# Mutating a nanobody against a Bacillota DNA alkylation repair protein

The target is a DNA alkylation repair protein from Bacillota: MDKYNKMRILFEQYSNSEKAREMSKYMRNMFKFYGIPTPIRKSLYKDFLKEEKQSKQVDWNFLNQCFQDEHREFQYLVYDYLIKLNKFLSYEDISKIENYIRNKQWWDTIDFFDQELEPLG

The starting nanobody, numbered sequentially along its chain, is: QVQLQESGGGLVQAGGSLRLSCAASGSSISGYFVGWYRQAPGKLRELVAAIPDGTYTYYADSVKGRFTISRDNAKNTVYLQMNSLKAEDTAVYYCNAFRLLSSALYDYWGQGTQVTVSS

The two are predicted to dock like this:
């Protein structure tokens, strides 16, 4: 089972339909949610991200799979992953990140791009 | 591999207290994310409390302030202290331990312990 499907099973296991409805309503129903509060969500993949960082390279195939998922928690995972591994990003990777920003134009995404990637530039 | 065994359930009057234990065997659960779930008849299983490896704890809104999760890695055990119990807390309570790595997902469940809160 690949990394994305392992993560999806875990997110489904920790989903909460009442919280998902509240989070979606707060975002004017623009996004689906599993309903996983942020402290829990970050804890779910803490060790995963630590191991990913030890590989010293970004797994873009995994990030693309996550980004295509309709649930907003996967988009947050993509950005947490890129923050965690930001020192392994290069100028050639900036276009991939810009594509994520354009495809999911939300202020959190734009804020991440401006703050986390400016030193690369 | 890890095996989980819950204990401490039973019948208690509303307003009472119970302490559930989740004893792990086979391997240490240090480094595992441990959660307590509950399932009442005809309802979906819901996360009640969770304790990642570390000091952070999570509680569902319905139990916040009444339930306390803790872990004792030396005894390889996680506890759920349940105070001010209500009839709606009646359920089978399950312990879950998982660890997600890049290479693997380890996901273990206990068999459950019944908690019944009478009015």
């Amino acid at each position: 089972m690949d990394k994305y499907n392992k993560m999806r099973i875990l997110f489904e296991q920790y989903s909460n339909s009442e919280k998902a409805r509240e989070m979606s309503k707060y975002m004017r129903n623009m996004f689906k949610f599993y309903g996983i509060p942020t402290p829990i969500r970050k804890s779910l993949y803490k060790d995963f991200l630590k191991e990913e960082k030890q590989s010293k390279q970004v797994d873009w195939n995994f990030l693309n799979q996550c980004f295509q998922d309709e649930h907003r928690e996967f988009q947050y995972l993509v950005y947490d992953y890129l923050i965690k591994l930001n020192k392994f990003l290069s100028y050639e990777d900036i276009s991939k990140i810009e594509n994520y920003i354009r495809n999911k134009q939300w202020w959190d995404t734009i804020d991440f791009f401006d703050q986390e990637l400016e030193p690369l530039g | 591999q890890v095996q989980l065994q819950e204990s401490g359930g039973g019948l208690v009057q509303a307003g009472g207290s119970l302490r559930l234990s989740c004893a792990a065997s086979g391997s240490s659960i240090s480094g595992y994310f441990v959660g307590w779930y509950r399932q009442a008849p005809g309802k979906l299983r819901e996360l009640v409390a969770a304790i990642p490896d570390g000091t952070y704890t999570y509680y569902a809104d319905s139990v916040k302030g009444r339930f306390t999760i803790s872990r004792d890695n030396a005894k390889n055990t996680v506890y759920l202290q349940m105070n001010s119990l209500k009839a709606e807390d009646t359920a089978v309570y399950y312990c879950n331990a998982f660890r997600l790595l890049s290479s693997a997902l380890y996901d273990y469940w206990g068999q459950g312990t019944q908690v019944t809160v009478s009015s």

Every structure and every effect on binding described here comes from computation, not experiment.

## Round 1: glycine 54 to aspartate

The starting binder has no reliable pose, so the contacts of its CDR2 residue Gly54 are unknown. Does aspartate here weaken or strengthen its grip?

Prediction: It strengthens the grip, and this variant becomes the running best. Asp54 makes no consistent target contact, so contacts do not explain the gain.

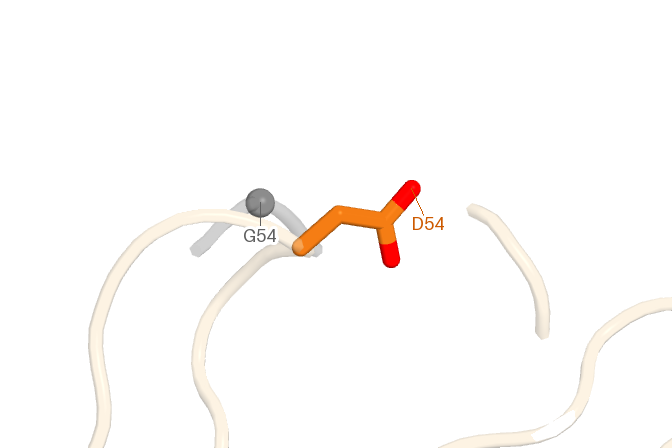
Glycine 54 to aspartate, with old side chains gray, new ones orange and target residues blue, though none is near enough to draw here. Throughout, dashed lines are the polar contacts of just the one model drawn; the discussion ignores those that don't recur across predictions.

## Round 2: serine 102 to glutamate

In CDR3, Ser102 rests against target Phe48 and hydrogen-bonds to Glu52 and, through its backbone, Glu51. Is glutamate here a gain, a loss or neutral?

Prediction: A large loss, so serine stays. No dependable pose remains, probably because a longer, negative side chain suits the two neighboring target glutamates poorly.

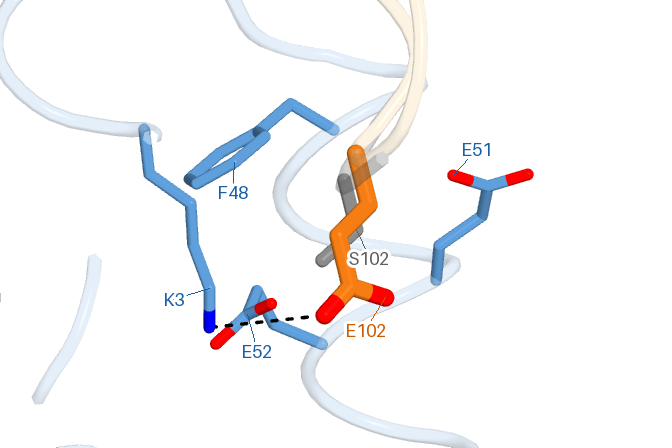
Serine 102 to glutamate, with target Lys3, Phe48, Glu51 and Glu52.

## Round 3: tyrosine 58 to phenylalanine

Tyr58 in CDR2 lies against target Pro37 and Ile40. True or false: phenylalanine here strengthens binding?

Prediction: False; binding weakens, and tyrosine stays. The pose becomes uncertain. Only the hydroxyl is removed, which suggests that it matters, although the packing contacts do not show why.

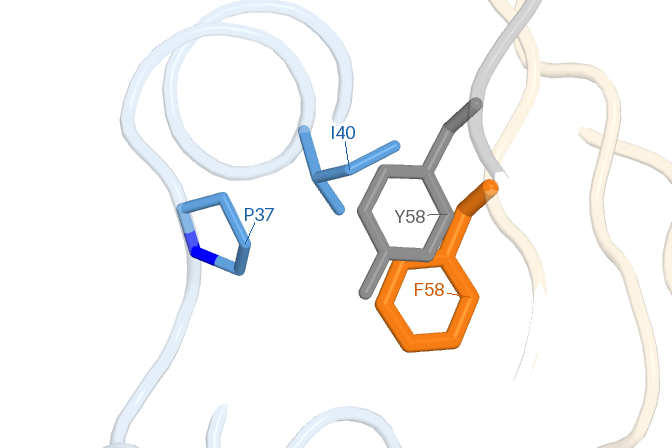
Tyrosine 58 to phenylalanine, with target Pro37 and Ile40.

## Round 4: leucine 100 to tryptophan

Leu100 in CDR3 nestles among target Met7, Leu10 and Phe48, sharing a backbone hydrogen bond with Phe48. How does the tryptophan variant compare with the running best in affinity?

Prediction: It falls far short and is dropped. It has no reliable pose, perhaps because the bulky indole cannot fit this hydrophobic patch while preserving the backbone bond.

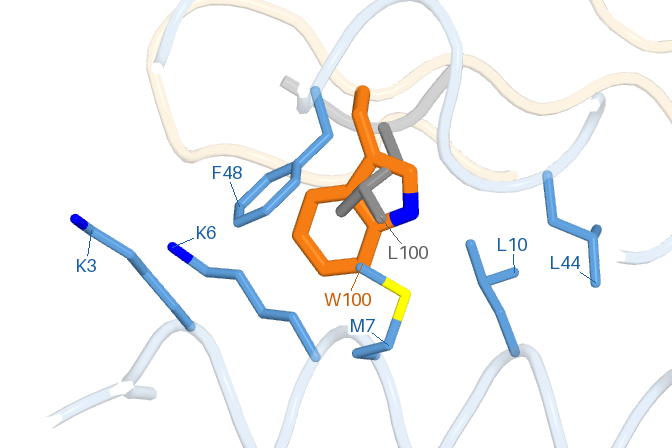
Leucine 100 to tryptophan, overlaid on the earlier pose, with target Met7, Leu10 and Phe48.

## Round 5: phenylalanine 33 to serine

Phe33 in CDR1 contacts target Tyr14, Ile40, Ser43 and Leu44. Serine in its place: keep or toss?

Prediction: Keep; binding improves. Ser33 only grazes Tyr14. Binder Ala50 now meets target Tyr14, binder Tyr56 meets Ile40, and binder Tyr37 shifts from Tyr14 to Gln13. Binder Pro52 and Leu105 lose their packing against Ser43 and Leu10, respectively. Removing the ring may let the surrounding surface settle more favorably.

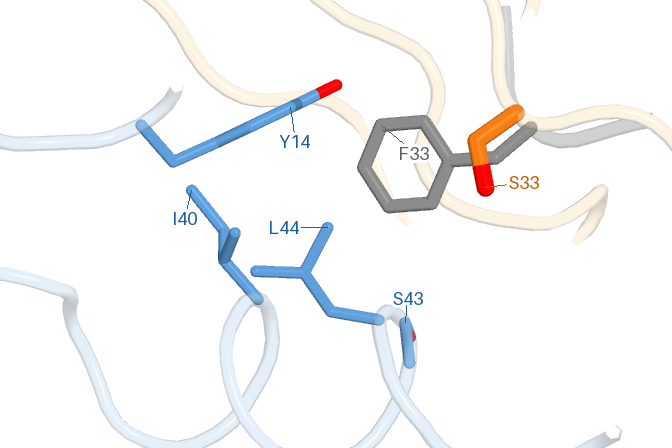
Phenylalanine 33 to serine, with target Tyr14, Ile40, Ser43 and Leu44.

## Round 6: glycine 31 to threonine, serine 33 to arginine, leucine 100 to isoleucine

In CDR1, Gly31 brushes target Asp47 and Ser33 brushes Tyr14. Binder Leu100 contacts target Lys6, Met7, Leu10 and Phe48. Do these mutations weaken or strengthen the grip?

Prediction: They weaken it and are dropped. Thr31 still brushes Asp47, while Arg33 forms a salt bridge with it and bonds to the backbone of target Ser43. Ile100 loses both packing and backbone bonding with Phe48, and binder Ser103 trades a bond to Lys6 for one to Glu51. Losing Phe48 may outweigh the additions, but no mutation is isolated.

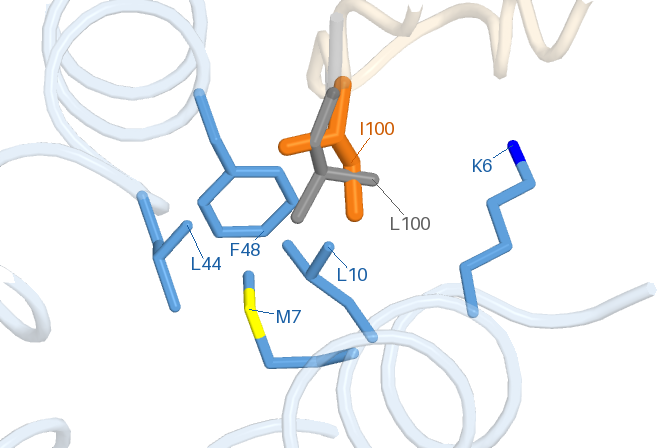
Leucine 100 to isoleucine, with target Lys6, Met7, Leu10 and Phe48.

## Round 7: aspartate 107 to leucine

Asp107 in CDR3 just reaches target Gln13. Is leucine here a gain, a loss or neutral?

Prediction: Neutral, so the running best stands. Leu107 packs against Gln13, but binder Tyr37 and Ala50 lose their packing against Gln13 and Tyr14. Binder Asp61 also escapes the like charge of target Glu18. These changes may roughly cancel.

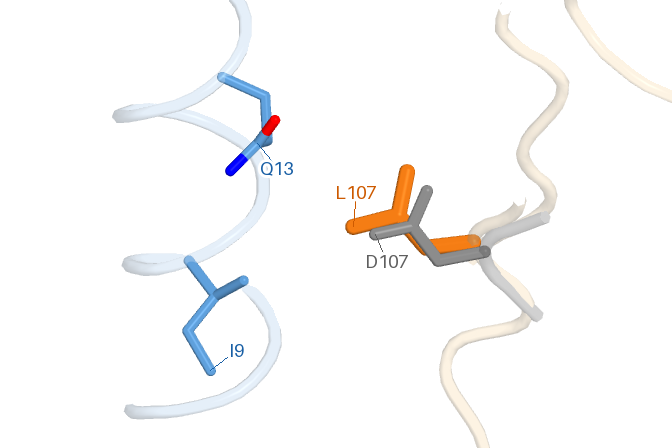
Aspartate 107 to leucine, with target Ile9 and Gln13.

## Round 8: serine 33 to isoleucine, leucine 100 to lysine

Binder Ser33 skims target Tyr14, while Leu100 sits against target Lys6, Met7, Leu10 and Phe48. True or false: this pair of mutations strengthens binding?

Prediction: False; binding is far weaker, and both are dropped. No trustworthy pose emerges. A positive charge in a hydrophobic patch beside Lys6 is a plausible cause, though Ile33 may contribute.

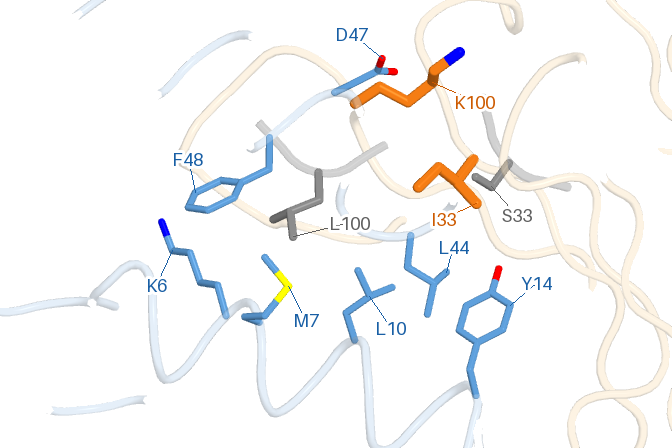
Leucine 100 to lysine and serine 33 to isoleucine, with target Lys6, Leu10, Tyr14 and Phe48.

## Round 9: glycine 31 to alanine, aspartate 53 to isoleucine

Binder Gly31 grazes target Asp47. Asp53 in CDR2 hydrogen-bonds to target Ser43 and forms a salt bridge with Lys46. How does this variant's affinity compare with the running best?

Prediction: It falls short and is dropped. Ala31 has no lasting contact, and Ile53 only skims Ser43 and Asp47. Binder Asp54 takes over the Lys46 bridge and Thr55 meets target Pro39, apparently without making up the cost. Either mutation could be responsible.

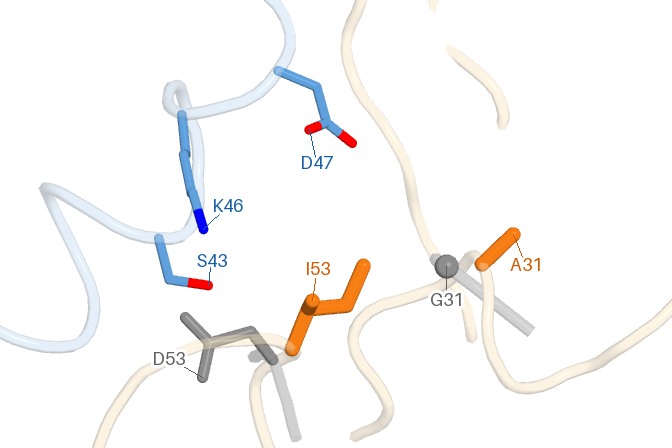
Aspartate 53 to isoleucine and glycine 31 to alanine, with target Ser43, Lys46 and Asp47.

## Round 10: phenylalanine 98 to glycine

Phe98 in CDR3 presses against target Leu10, Tyr14 and Leu44. Glycine in its place: keep or toss?

Prediction: Toss; binding worsens greatly. The binder can no longer be placed reliably. Glycine probably leaves a hydrophobic gap and loosens the loop.

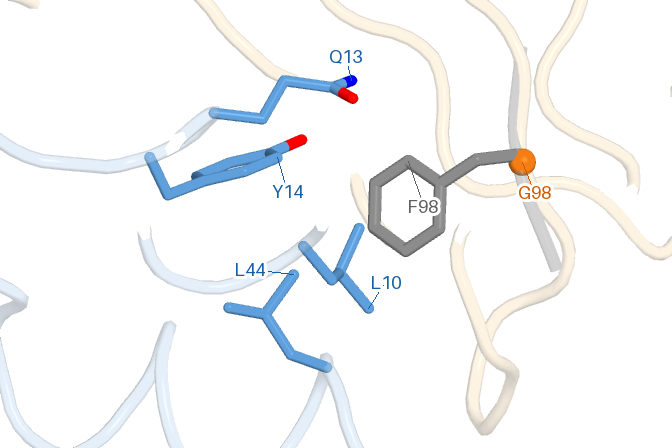
Phenylalanine 98 to glycine, overlaid on the earlier pose, with target Leu10, Gln13, Tyr14 and Leu44.

## Round 11: proline 52 to methionine

Pro52 in CDR2 contacts target Ile40. Does methionine here weaken or strengthen the grip?

Prediction: It strengthens the grip and is carried forward. Met52 reaches target Tyr14, Ile40, Ser43 and Leu44, the residues that binder Phe33 touches in the earlier design, so its flexible chain may fill the vacated space. Binder Asp54 gains a hydrogen bond to Ser43. The improvement comes despite binder Tyr37 and Tyr56 losing packing and Asp53 nearing the like-charged target Asp47.

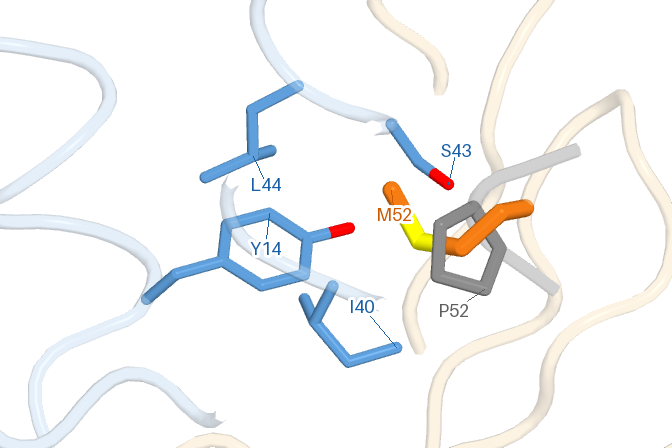
Proline 52 to methionine, with target Tyr14, Ile40, Ser43 and Leu44.

## Round 12: leucine 101 to threonine

Leu101 in CDR3 lies along target Asp47 and Glu51. Is threonine here a gain, a loss or neutral?

Prediction: A loss, so leucine stays. Thr101 retains only Glu51, and binder Ser103 loses its backbone bond to that residue, although Leu100 picks up target Lys6. Threonine may be too short to cover the same surface.

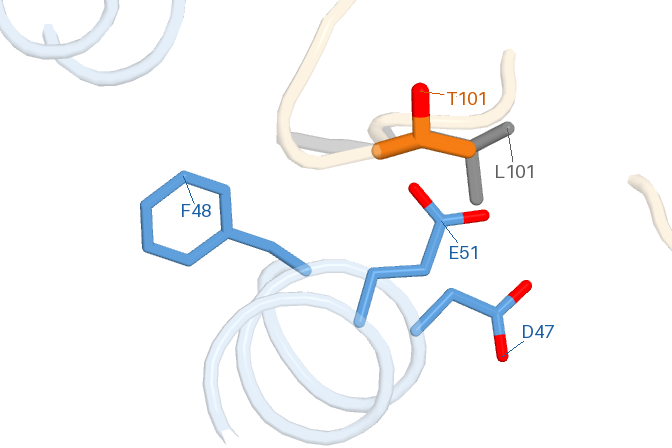
Leucine 101 to threonine, with target Asp47, Phe48 and Glu51.

## Round 13: serine 33 to glycine, leucine 101 to lysine

Binder Ser33 lightly touches target Tyr14, and Leu101 spans target Asp47 and Glu51. True or false: these mutations strengthen binding?

Prediction: False; binding is much weaker, and neither is kept. The pose changes, leaving Gly33 without a stable contact and Lys101 against target Leu10 instead of the acids. Leucine's packing may matter more than an opposite charge, though glycine could also disturb the pose.

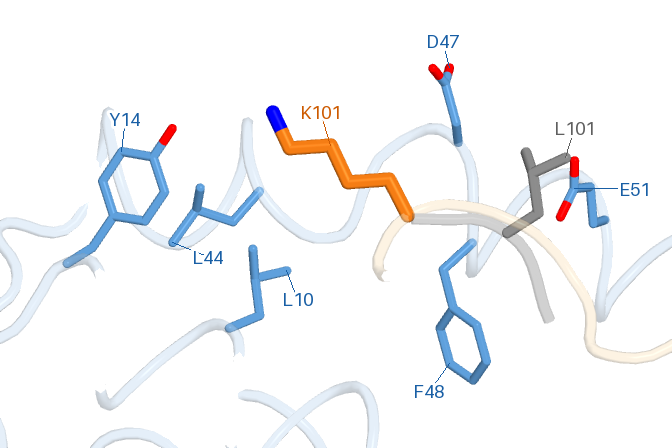
Leucine 101 to lysine, with target Leu10, Asp47 and Glu51.

## Round 14: serine 33 to aspartate, glycine 35 to alanine

Ser33 and Gly35 in CDR1 both make glancing contact with target Tyr14. How does this variant's affinity compare with the running best?

Prediction: It falls far short and is dropped. No convincing pose is found. Burying a charge or adding a methyl group near Tyr14 could each be costly.

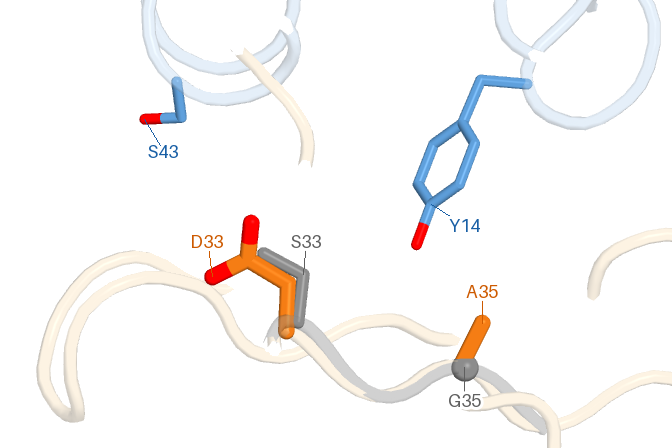
Serine 33 to aspartate and glycine 35 to alanine, overlaid on the earlier pose, with target Tyr14 and Ser43.

## Round 15: aspartate 53 to proline, aspartate 107 to asparagine

Binder Asp53 forms a salt bridge with target Lys46 but lies near Asp47, while binder Asp107 grazes target Gln13. This pair of mutations: keep or toss?

Prediction: Keep; binding improves. Pro53 only brushes target Ser43. Binder Asn107 and Asn96 hydrogen-bond to Gln13, and Tyr37 packs against it again. Binder Tyr58 gains target Lys19, while Phe98 loses Tyr14 and Leu44. Less repulsion and better bonding around Gln13 may both help, but their shares are unknown.

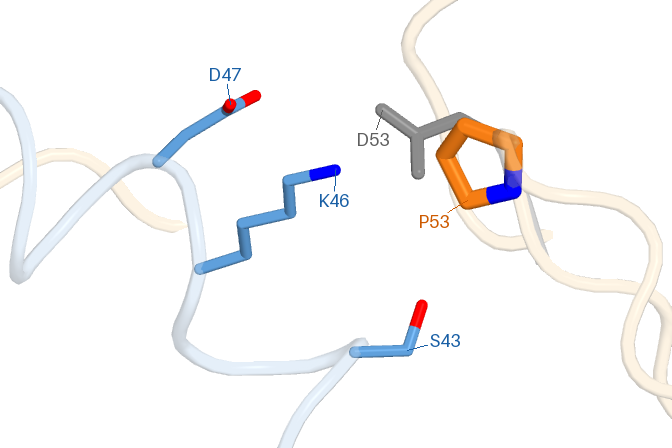
Aspartate 53 to proline, with target Ser43, Lys46 and Asp47.

## Round 16: serine 33 to aspartate, arginine 99 to tyrosine, serine 102 to tyrosine

Binder Ser33 skims target Tyr14 and Leu44. In CDR3, Arg99 forms a salt bridge with target Asp47, while Ser102 touches target Phe48 and hydrogen-bonds to Lys6, Glu51 and Glu52. Do these mutations weaken or strengthen the grip?

Prediction: They weaken it greatly, and all are dropped. The pose is unresolved. A lost salt bridge, crowding at position 102 and a charge at 33 are all possible causes.

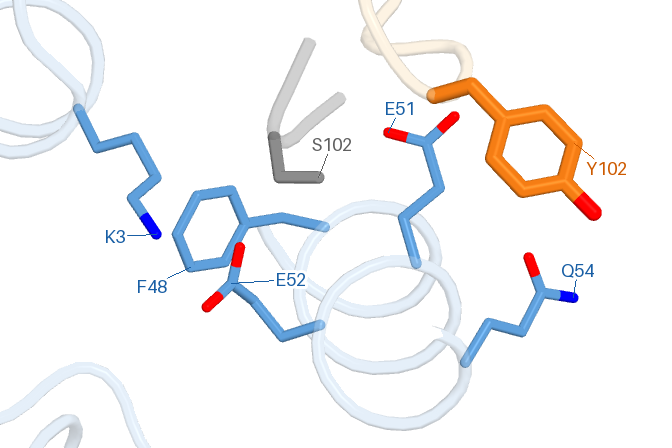
Serine 102 to tyrosine, overlaid on the earlier pose, with target Phe48, Glu51 and Glu52.

## Round 17: glycine 31 to serine, phenylalanine 98 to valine, tyrosine 106 to leucine

Binder Gly31 brushes target Asp47, Phe98 contacts target Ile9, Leu10 and Gln13, and Tyr106 in CDR3 has no regular target partner. Is this combination a gain, a loss or neutral?

Prediction: A gain, and all three are kept. Val98 packs against target Leu10 and Tyr14, Ser31 still brushes Asp47, and Leu106 has no regular partner. Binder Leu101 loses Asp47, and Ser102 loses Phe48 packing and its side-chain bond to Glu51. Valine may preserve hydrophobic contact that glycine cannot, but the contacts neither clearly explain the gain nor single out a mutation.

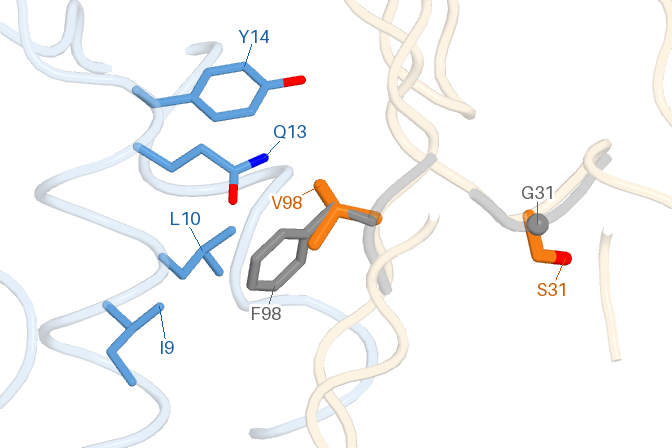
Phenylalanine 98 to valine and glycine 31 to serine, with target Ile9, Leu10, Gln13 and Tyr14.

## What this target wants from a binder

The round 17 design is the best overall, with far better predicted binding than the start. It carries Ser31, Ser33, Met52, Pro53, Asp54, Val98, Leu106 and Asn107: QVQLQESGGGLVQAGGSLRLSCAASGSSISSYSVGWYRQAPGKLRELVAAIMPDTYTYYADSVKGRFTISRDNAKNTVYLQMNSLKAEDTAVYYCNAVRLLSSALLNYWGQGTQVTVSS

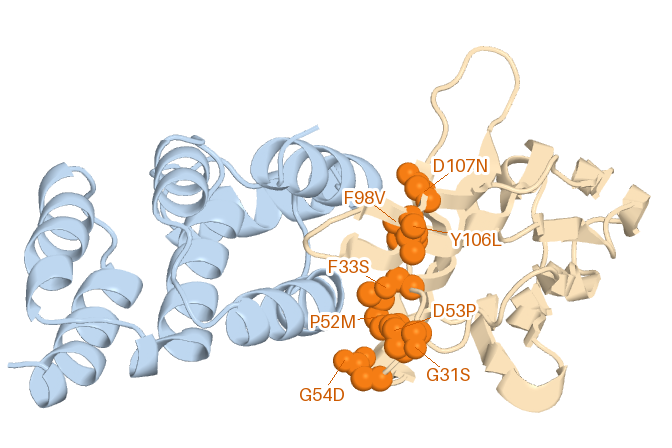
The final complex, with the target pale blue, the binder pale orange and side chains that differ from the start as orange spheres.

The predictions favor well-fitted hydrophobic side chains against the target's helices. Leucine at binder position 100 covers target Lys6, Met7, Leu10 and Phe48 and keeps a backbone bond to Phe48. A nonpolar residue at 98 meets Leu10 and Tyr14, and leucine at 101 rests on Glu51. Methionine at 52, alongside a small serine at 33, covers Ile40, Ser43 and Leu44.

Around this core, they favor matched polar partners: serine at 102 for target Glu51 and Glu52, and tyrosine at 58, which in the final model hydrogen-bonds to target Asn16 and packs against Lys19, Pro37 and Ile40. The favored design also pairs binder Arg99 with target Asp47 and surrounds target Gln13 with binder Tyr37, Asn96, Asn107 and Trp109, though their separate contributions are untested.

The predictions argue against tryptophan at 100, glycine at 98, threonine at 101, glutamate at 102 and phenylalanine at 58. With less certainty, since the evidence comes from combined mutations, they also argue against charges at 33, lysine at 100 or 101, isoleucine at 100 and a bulky ring at 102.